# Tuning a minibinder against a PIN-family protein

The target is a putative PIN-family toxin component from unclassified Candidatus Omnitrophota, possibly a single domain: MVRVFLDANVYFAGCYSAKGASALLLKLAVRKRLQVVASRLVLREAERNLHAKADRKALRVFHRFLETATPRILRTPSAKTLAAYETIIHPKDVPVLAAAVEAKVDYLVTLDRRHFFAPLVEARIKSPRILAPGDFLQEWLSR

The starting design is a 79-residue minibinder: MISPEKVEEAIREGFEGINLLKVEREGEGALVVFKFRGNFFLFAVSDEKVVPSLRSADPELNKRVEERVKKIIEVVLNQ

The two are predicted to dock like this:
């Protein structure tokens, strides 16, 4: 089964609107077509953003997703592990990248094109594959 | 047990204006993924039921789409 780590912005987009690729990705996880892997940090960030910037309906969608897709929750990476990635990506994204690499997921899915798709990240990180939700779905649909 | 191949064929022929993206087996049934009127839809279909898992924010569009999928599945089951 394909294992995917979702950045907080993917949860936000998928819970806030039914229209986009992020929403379909979340429903594929609910249908067990892929396994979501998550850190507590990412889930707390997603919940915080939905609470602050969206509405009660979107927050209920998020909590329902956690109940039905049952993401595998990772342990926090060690300080040594986090330090290894501080030279590769912007400090705010180090915990997300480190967690996804350490869990050996197949994909890291994110809407943050600025930091995760930078040339240094592409050069240094061979696995997981890092994709935007639309690009991930294009690959999934081709299987 | 329903055939994903027959479901795919029937939807392509019977659901005008659809962009059918994928049909694949899920247990004894199938998952159907398509785009219609700018919205993604995901249905779980089987001998016994047609269940939307993802649909639009527009209840009237949802009702129309669900009714069309149900009719198509009935045709497949009667073949």
């Amino acid at each position: 089964m394909v294992r995917v780590f979702l950045d907080a912005n993917v949860y936000f987009a998928g819970c806030y609107s039914a229209k986009g690729a992020s929403a379909l990705l979340l429903k594929l996880a609910v249908r067990k077509r892929l396994q979501v892997v998550a850190s507590r940090l990412v889930l707390r960030e997603a919940e915080r953003n939905l609470h602050a910037k969206a509405d009660r309906k979107a927050l209920r969608v998020f909590h329902r997703f956690l109940e039905t897709a049952t993401p595998r929750i990772l342990r926090t990476p060690s300080a040594k592990t986090l330090a290894a990635y501080e030279t590769i990506i912007h400090p705010k994204d180090v915990p997300v990248l480190a967690a996804a690499v350490e869990a050996k997921v197949d994909y890291l899915v994110t809407l943050d094109r600025r930091h995760f798709f930078a040339p240094l990240v592409e050069a240094r990180i061979k696995s997981p594959r890092i994709l935007a939700p639309g690009d991930f779905l294009q690959e999934w649909l081709s299987r | 047990m329903i055939s994903p191949e027959k479901v795919e064929e029937a939807i392509r022929e019977g659901f005008e204006g659809i962009n059918l993206l994928k049909v694949e087996r899920e247990g004894e049934g199938a998952l159907v993924v398509f785009k219609f009127r700018g919205n993604f839809f995901l249905f779980a279909v089987s001998d016994e039921k047609v269940v939307p898992s993802l649909r639009s924010a527009d209840p009237e569009l949802n009702k129309r789409v669900e009714e069309r999928v149900k009719k198509i599945i009935e045709v497949v089951l009667n073949q």

The binder's four strands face a helical site where target Leu24, Trp140 and Leu141 offer nonpolar surface beside positively charged Lys27, Arg31 and Arg33. All structures and binding outcomes here are computed predictions, not measurements. Each step mutates the working design, the best so far.

## Glu26Met/Asn39Leu/Phe40Asp

Binder Glu26, on strand 1, forms a salt bridge with target Arg31. On strand 3, Asn39 grazes target Lys19, and Phe40 rests on target Gly20 and Leu24. Are these mutations likely to hurt the interaction?

Yes, the predicted damage is large, and no reliable pose emerges. Losing a charge pair while putting a carboxylate against nonpolar surface is a plausible cause.

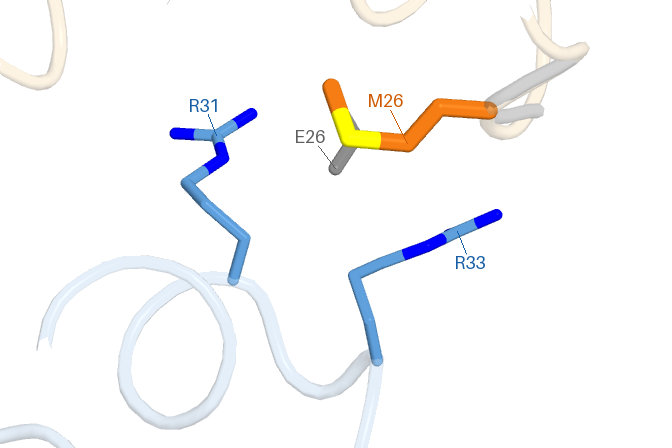
Glu26Met overlaid on the earlier pose near target Arg31 and Arg33, with the old side chain gray, the new orange and target residues blue. Throughout, dashed lines are the polar contacts of just the one model drawn; the text counts only contacts that most of the models share.

## Lys22Ile/Arg25Asp/Phe40Val

Besides Phe40, this step changes two strand 1 residues. Lys22 lies against target Trp140 and Leu141 and hydrogen-bonds to the Trp140 and Arg143 backbone; Arg25's backbone bonds to target Arg33. What is the effect on binding?

Strongly negative, in the prediction. The binder docks differently, with Ile22 on target Leu28, Asp25 brushing Lys27, and Val40 against Gln138 and Leu141. The shorter side chains probably cannot hold the original arrangement.

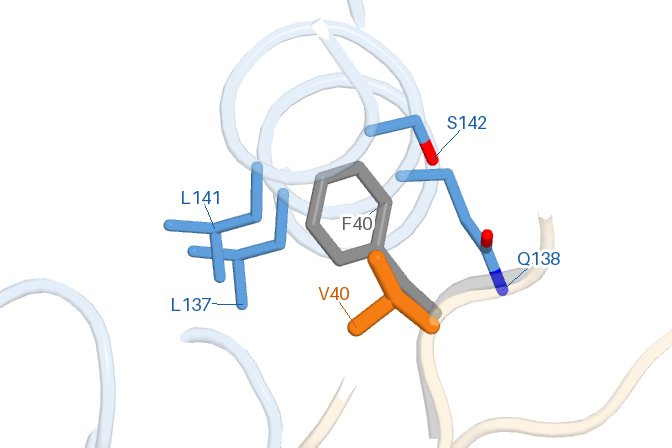
Phe40Val near target Gln138 and Leu141, with the old binder overlaid on the new pose.

## Leu21Met/Lys22Arg/Phe40His

Binder Leu21 touches target Leu141, next to Lys22, while Phe40 covers target Leu24. Do these mutations reduce affinity?

Yes, predicted affinity falls sharply, and the placement becomes uncertain. Arginine keeps the charge and histidine keeps a ring, so shape and hydrophobicity may matter too.

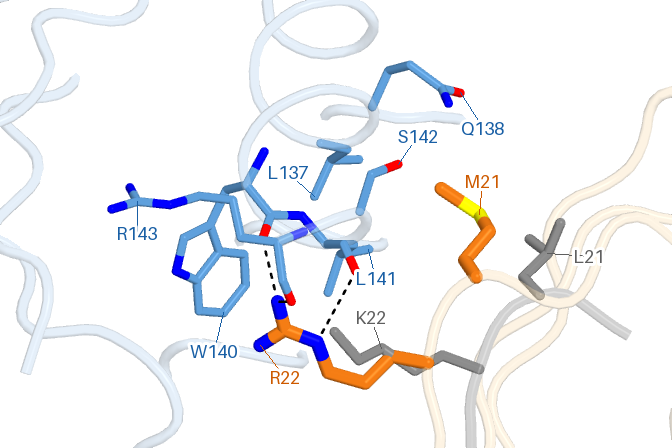
Lys22Arg and Leu21Met near target Trp140, Leu141 and Arg143.

## Lys22Ile/Glu24Ile/Glu26Lys

Binder Glu24 lies on target Trp140 and pairs with Arg33, between Lys22's hydrogen bonds and Glu26's salt bridge. Is replacing all three likely to hurt?

Yes, badly, according to the model, which finds no convincing complex. Three polar anchors disappear, and Lys26 would likely repel target Arg31.

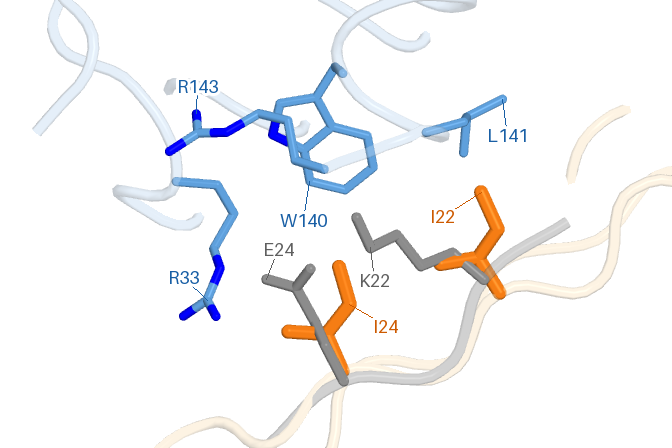
Lys22Ile and Glu24Ile overlaid on the earlier pose near target Arg33 and Trp140.

## Lys22Ala/Asn39Asp/Leu54Phe

Binder Leu54, on strand 4, nestles against target Ala18, Ala23, Leu24 and Lys27. Lys22 holds the target's C-terminal end, and Asn39 is peripheral. How does binding respond?

Negatively, by prediction. Phe54 adds target Lys19 to its neighbors and Asp39 makes no lasting contact. Ala22 keeps only target Leu141, and the lost hydrogen bonds may outweigh any added packing.

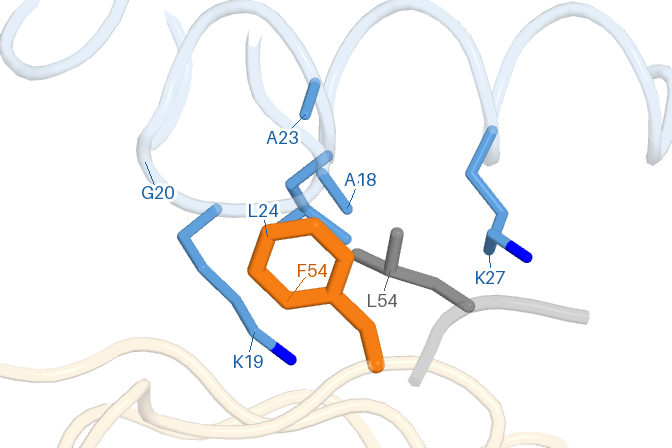
Leu54Phe among target Lys19, Ala23, Leu24 and Lys27.

## Glu26Arg/Phe40Glu/Ala44Ile

Binder Glu26 pairs with target Arg31, which strand 3's Ala44 only skims, and Phe40 sits on target Leu24. Does this trio lower affinity?

Yes, computed affinity drops steeply, with no dependable pose. Arg26 would face a like charge, and Glu40 would be costly to bury.

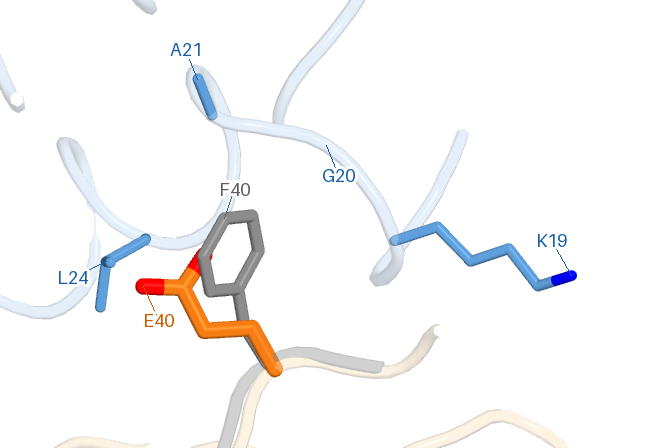
Phe40Glu overlaid on the earlier pose near target Gly20 and Leu24.

## Arg37Glu/Asp47Glu/Arg55Gln

These binder residues all sit in loops. Arg37 and Asp47 have no steady partner, and Arg55 grazes target Ala18. Are the mutations likely to hurt?

No, they are predicted to help, and this becomes the working design. The contacts are unchanged and do not explain the gain. Removing two arginines makes the binder more negative, which may suit this positively charged site.

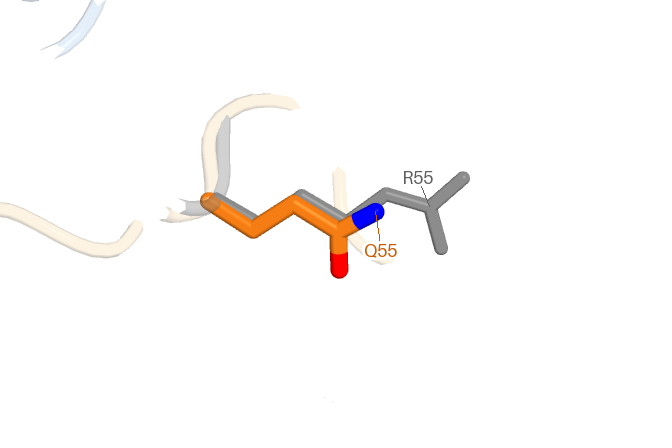
Arg55Gln, with no target residue close enough to draw.

## Leu20Pro/Glu24Leu/Ser53Leu

On strand 1, Leu20 has no steady contact, while Glu24 lies on target Arg33 and Trp140, with a salt bridge to the former. Strand 4's Ser53 bonds through its backbone to target Lys27. What happens to binding?

The predicted effect is positive, and all three mutations carry forward. Pro20 settles on target Gln138 and Leu141, Leu24 keeps Glu24's packing, and Leu53 brushes Lys27 and Arg31. Binder Glu26 now pairs with both target arginines, and Val33 reaches Leu141, although Leu21 loses its contact and Lys22 one hydrogen bond. Better nonpolar coverage may explain the gain, but no single mutation can be credited.

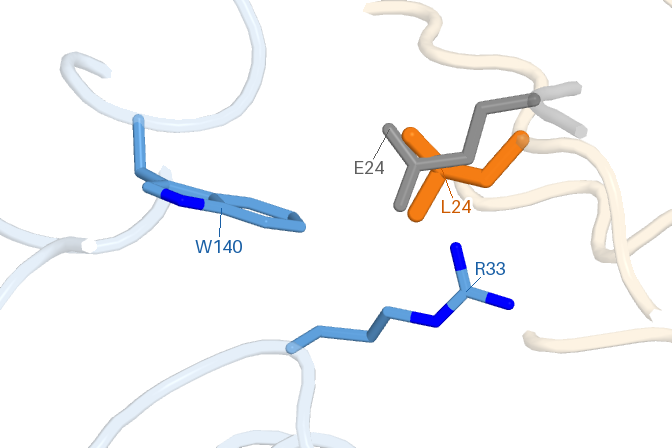
Glu24Leu beside target Arg33 and Trp140.

## Val33Ala/Leu42Arg/Leu54Ile

Binder Val33 (strand 2), Leu42 (strand 3) and Leu54 all press on target Leu24. Val33 also meets target Leu141, and the leucines meet Lys27. Do these substitutions reduce affinity?

Yes, modelled affinity falls a long way, and docking becomes unreliable. Alanine probably leaves a gap, while arginine brings charge into a hydrophobic cluster beside target Lys27.

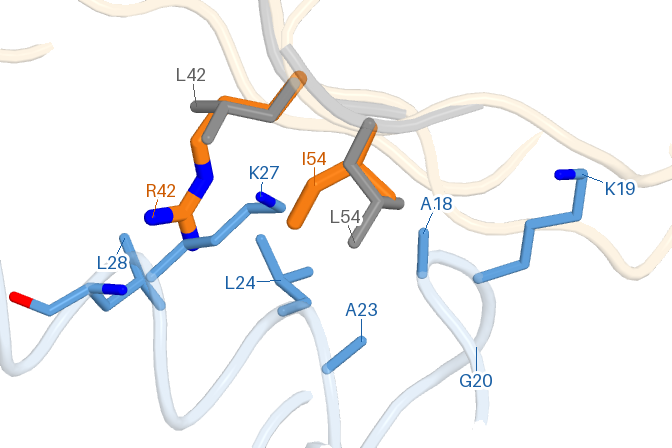
Leu54Ile and Leu42Arg overlaid on the earlier pose near target Leu24 and Lys27.

## Pro20Leu/Leu54Met/Gln55Ser

Binder Pro20 rests on target Gln138 and Leu141, Leu54 on Ala23, Leu24 and Lys27, and Gln55 skims Lys19. Is changing them likely to hurt?

Yes, a large loss is predicted. Leu20 loses touch with the target, Met54 trades target Ala23 for Lys19 and Gly20, and Ser55 stays marginal. Binder Phe40 also leaves target Leu141, suggesting looser packing around that residue.

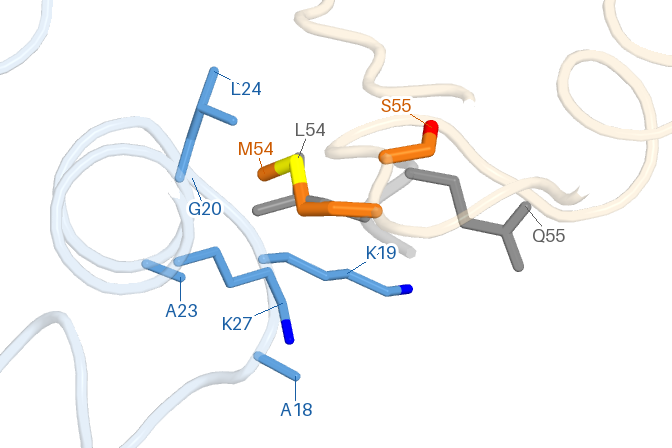
Leu54Met and Gln55Ser near target Lys19, Ala23 and Leu24.

## Val33Asn/Leu53Trp/Ala57Tyr

Binder Val33 spans target Leu24 and Leu141, Leu53 lightly touches Lys27 and Arg31, and loop residue Ala57 meets Lys19. What is the effect on binding?

Strongly negative, as computed. Trp53 leans on target Arg31 and Tyr57 adds a hydrogen bond to Ser17, but Asn33 loses target Leu24. Gains at the rim apparently cannot offset a polar residue in the center.

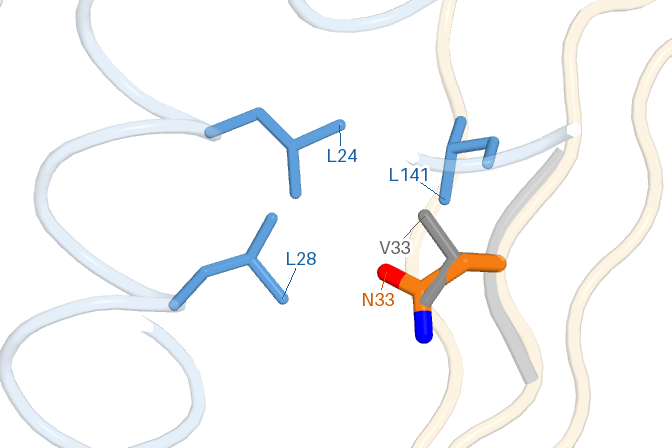
Val33Asn near target Leu24, Leu28 and Leu141.

## Asn19Lys/Lys35Arg/Leu54Met

Binder Asn19 and Lys35, on strands 1 and 2, just reach target Gln138, while Leu54 sits on Ala23, Leu24 and Lys27. Does this set reduce affinity?

Yes, predicted affinity decreases. Binder Lys19 stays marginal, Arg35 hydrogen-bonds to target Gln138, Met54 keeps leucine's partners, and Phe40 loses target Gly134. These small shifts give no clear explanation, though the added positive charge may contribute.

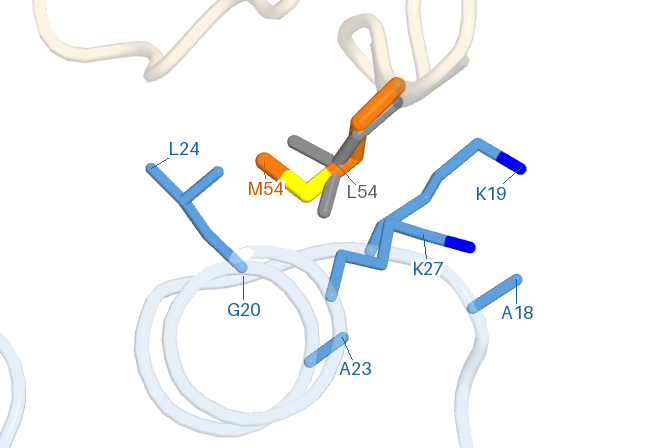
Leu54Met against target Ala23, Leu24 and Lys27.

## Leu24Tyr/Val33Tyr/Leu53Lys

Binder Leu24 covers target Arg33 and Trp140, Val33 sits between the target's Leu24 and Leu141, and Leu53 skirts Lys27 and Arg31. Are these mutations likely to hurt?

Yes, severely, in a prediction that yields no trustworthy pose. Two tyrosines may crowd the interface, and Lys53 would approach positive charges.

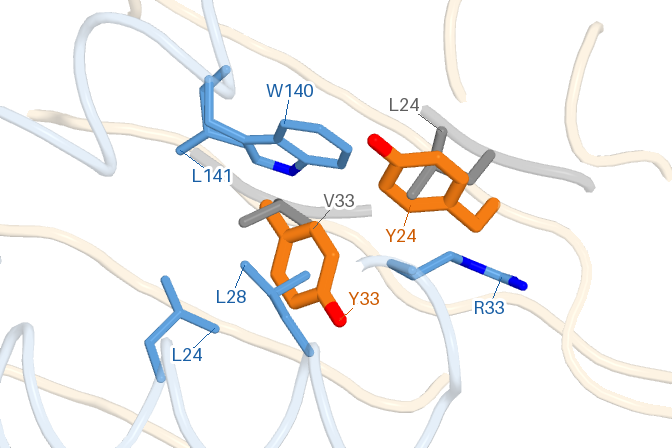
Val33Tyr and Leu24Tyr near target Leu24, Arg33, Trp140 and Leu141.

## Lys22Leu/Leu24Lys/Ser56Arg

Binder Lys22 and Leu24 share target Trp140, and Lys22 bonds to the Arg143 backbone. Loop residue Ser56 grazes target Lys19. How does binding change?

The modelled effect is very negative, leaving the pose unresolved. Leucine cannot make that hydrogen bond, and the new positive side chains may repel target Arg33 and Lys19.

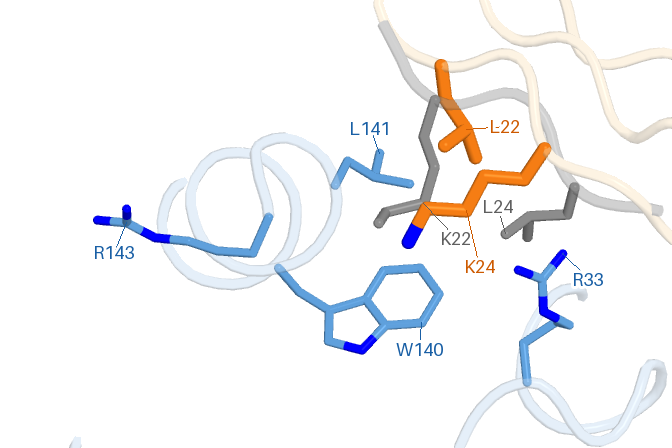
Lys22Leu and Leu24Lys near target Arg33, Trp140 and Arg143.

## Pro20Asn/Leu31Asp/Ser56Glu

Binder Pro20 contacts target Gln138 and Leu141, strand 2's Leu31 lies along Arg31, and Ser56 is close to Lys19. Do these polar replacements reduce affinity?

Yes, expected affinity drops sharply. Asn20 bonds to target Ser142, Glu56 to the Gly20 backbone, and Asp31 pairs with Arg31 and Arg33. However, binder Glu26 loses its bridge to target Arg31, and Leu42 leaves Lys27. Asp31 may compete with Glu26 while giving up nonpolar surface.

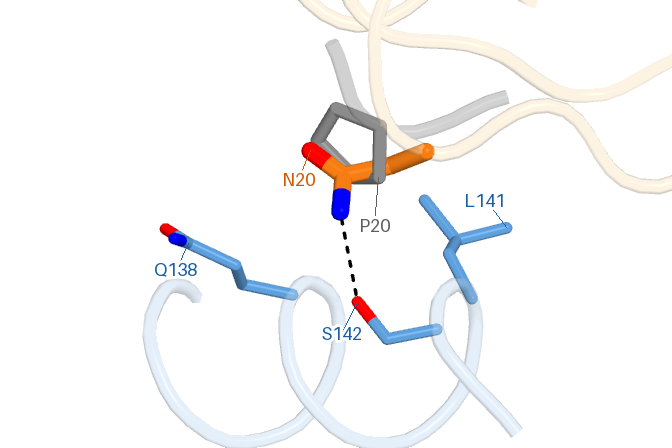
Pro20Asn beside target Gln138, Leu141 and Ser142.

## Glu26Trp/Leu53Lys/Leu54Phe

Binder Glu26 bridges target Arg31 and Arg33, Leu53 brushes Arg31, and Leu54 fits against Ala23, Leu24 and Lys27. Is this combination likely to hurt?

Yes, the computed loss is large. Trp26 touches both arginines without balancing their charge, and Lys53 sits near target Arg31, probably repelling it. Phe54 spreads onto target Lys19 and Gly20, while binder Val33 and Phe40 lose contacts.

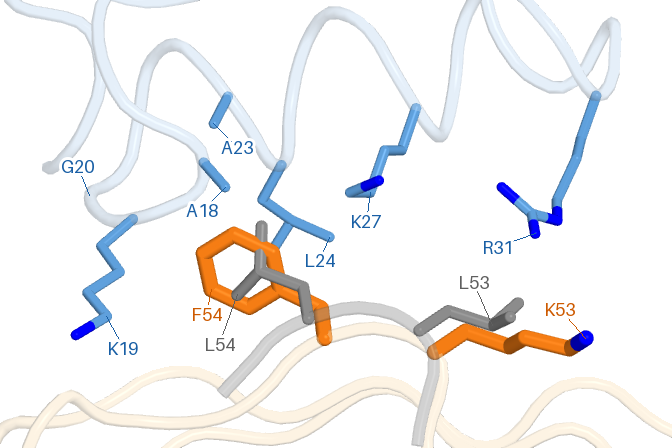
Leu54Phe and Leu53Lys near target Leu24, Lys27 and Arg31.

## Lys22Met/Glu26Lys/Leu42Phe

Binder Lys22 anchors to target Trp140, Leu141 and Arg143, Glu26 to the arginine pair, and Leu42 to Leu24 and Lys27. What is the effect on binding?

Heavily negative, the model predicts, with no credible docking. Methionine lacks lysine's hydrogen-bonding tip, Lys26 reverses a favorable charge, and phenylalanine may be too bulky.

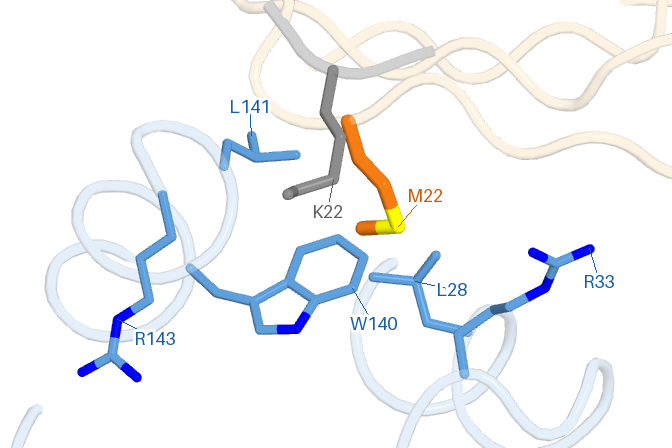
Lys22Met overlaid on the earlier pose near target Trp140, Leu141 and Arg143.

## The best design

The best design combines Arg37Glu/Asp47Glu/Arg55Gln with Leu20Pro/Glu24Leu/Ser53Leu. Its interface is confidently modelled, and its predicted binding is far better than the start's.

Its sequence is: MISPEKVEEAIREGFEGINPLKVLREGEGALVVFKFEGNFFLFAVSEEKVVPLLQSADPELNKRVEERVKKIIEVVLNQ

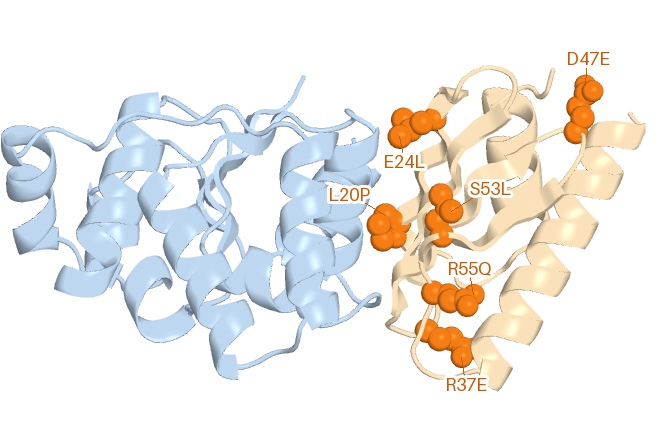
The final complex, with the target pale blue, the binder pale orange and mutated side chains as orange spheres.

## What this target wants

Because mutations always came in threes, individual preferences are inferences. The predictions favor a hydrophobic center of binder Val33, Phe40, Leu42 and Leu54 around target Leu24, with Phe40 also reaching target Ala21, Gly134, Leu137 and Leu141. Compact Pro20 and nonpolar binder Leu24 extend the coverage across target Leu141 and Trp140.

At the edges, they favor binder Glu26 facing target Arg31 and Arg33, Leu31 lying along Arg31, and Arg25's backbone bonding to Arg33. Position 22 appears to need lysine, whose chain packs on target Trp140 and Leu141 while its tip can bond to the Arg143 backbone.

The predictions argue against polar or resized side chains in the center, and against positive charge at binder positions 24, 26, 42 and 53. Fewer arginines in the loops may help, whereas new hydrogen bonds at the rim never made up for a disturbed core.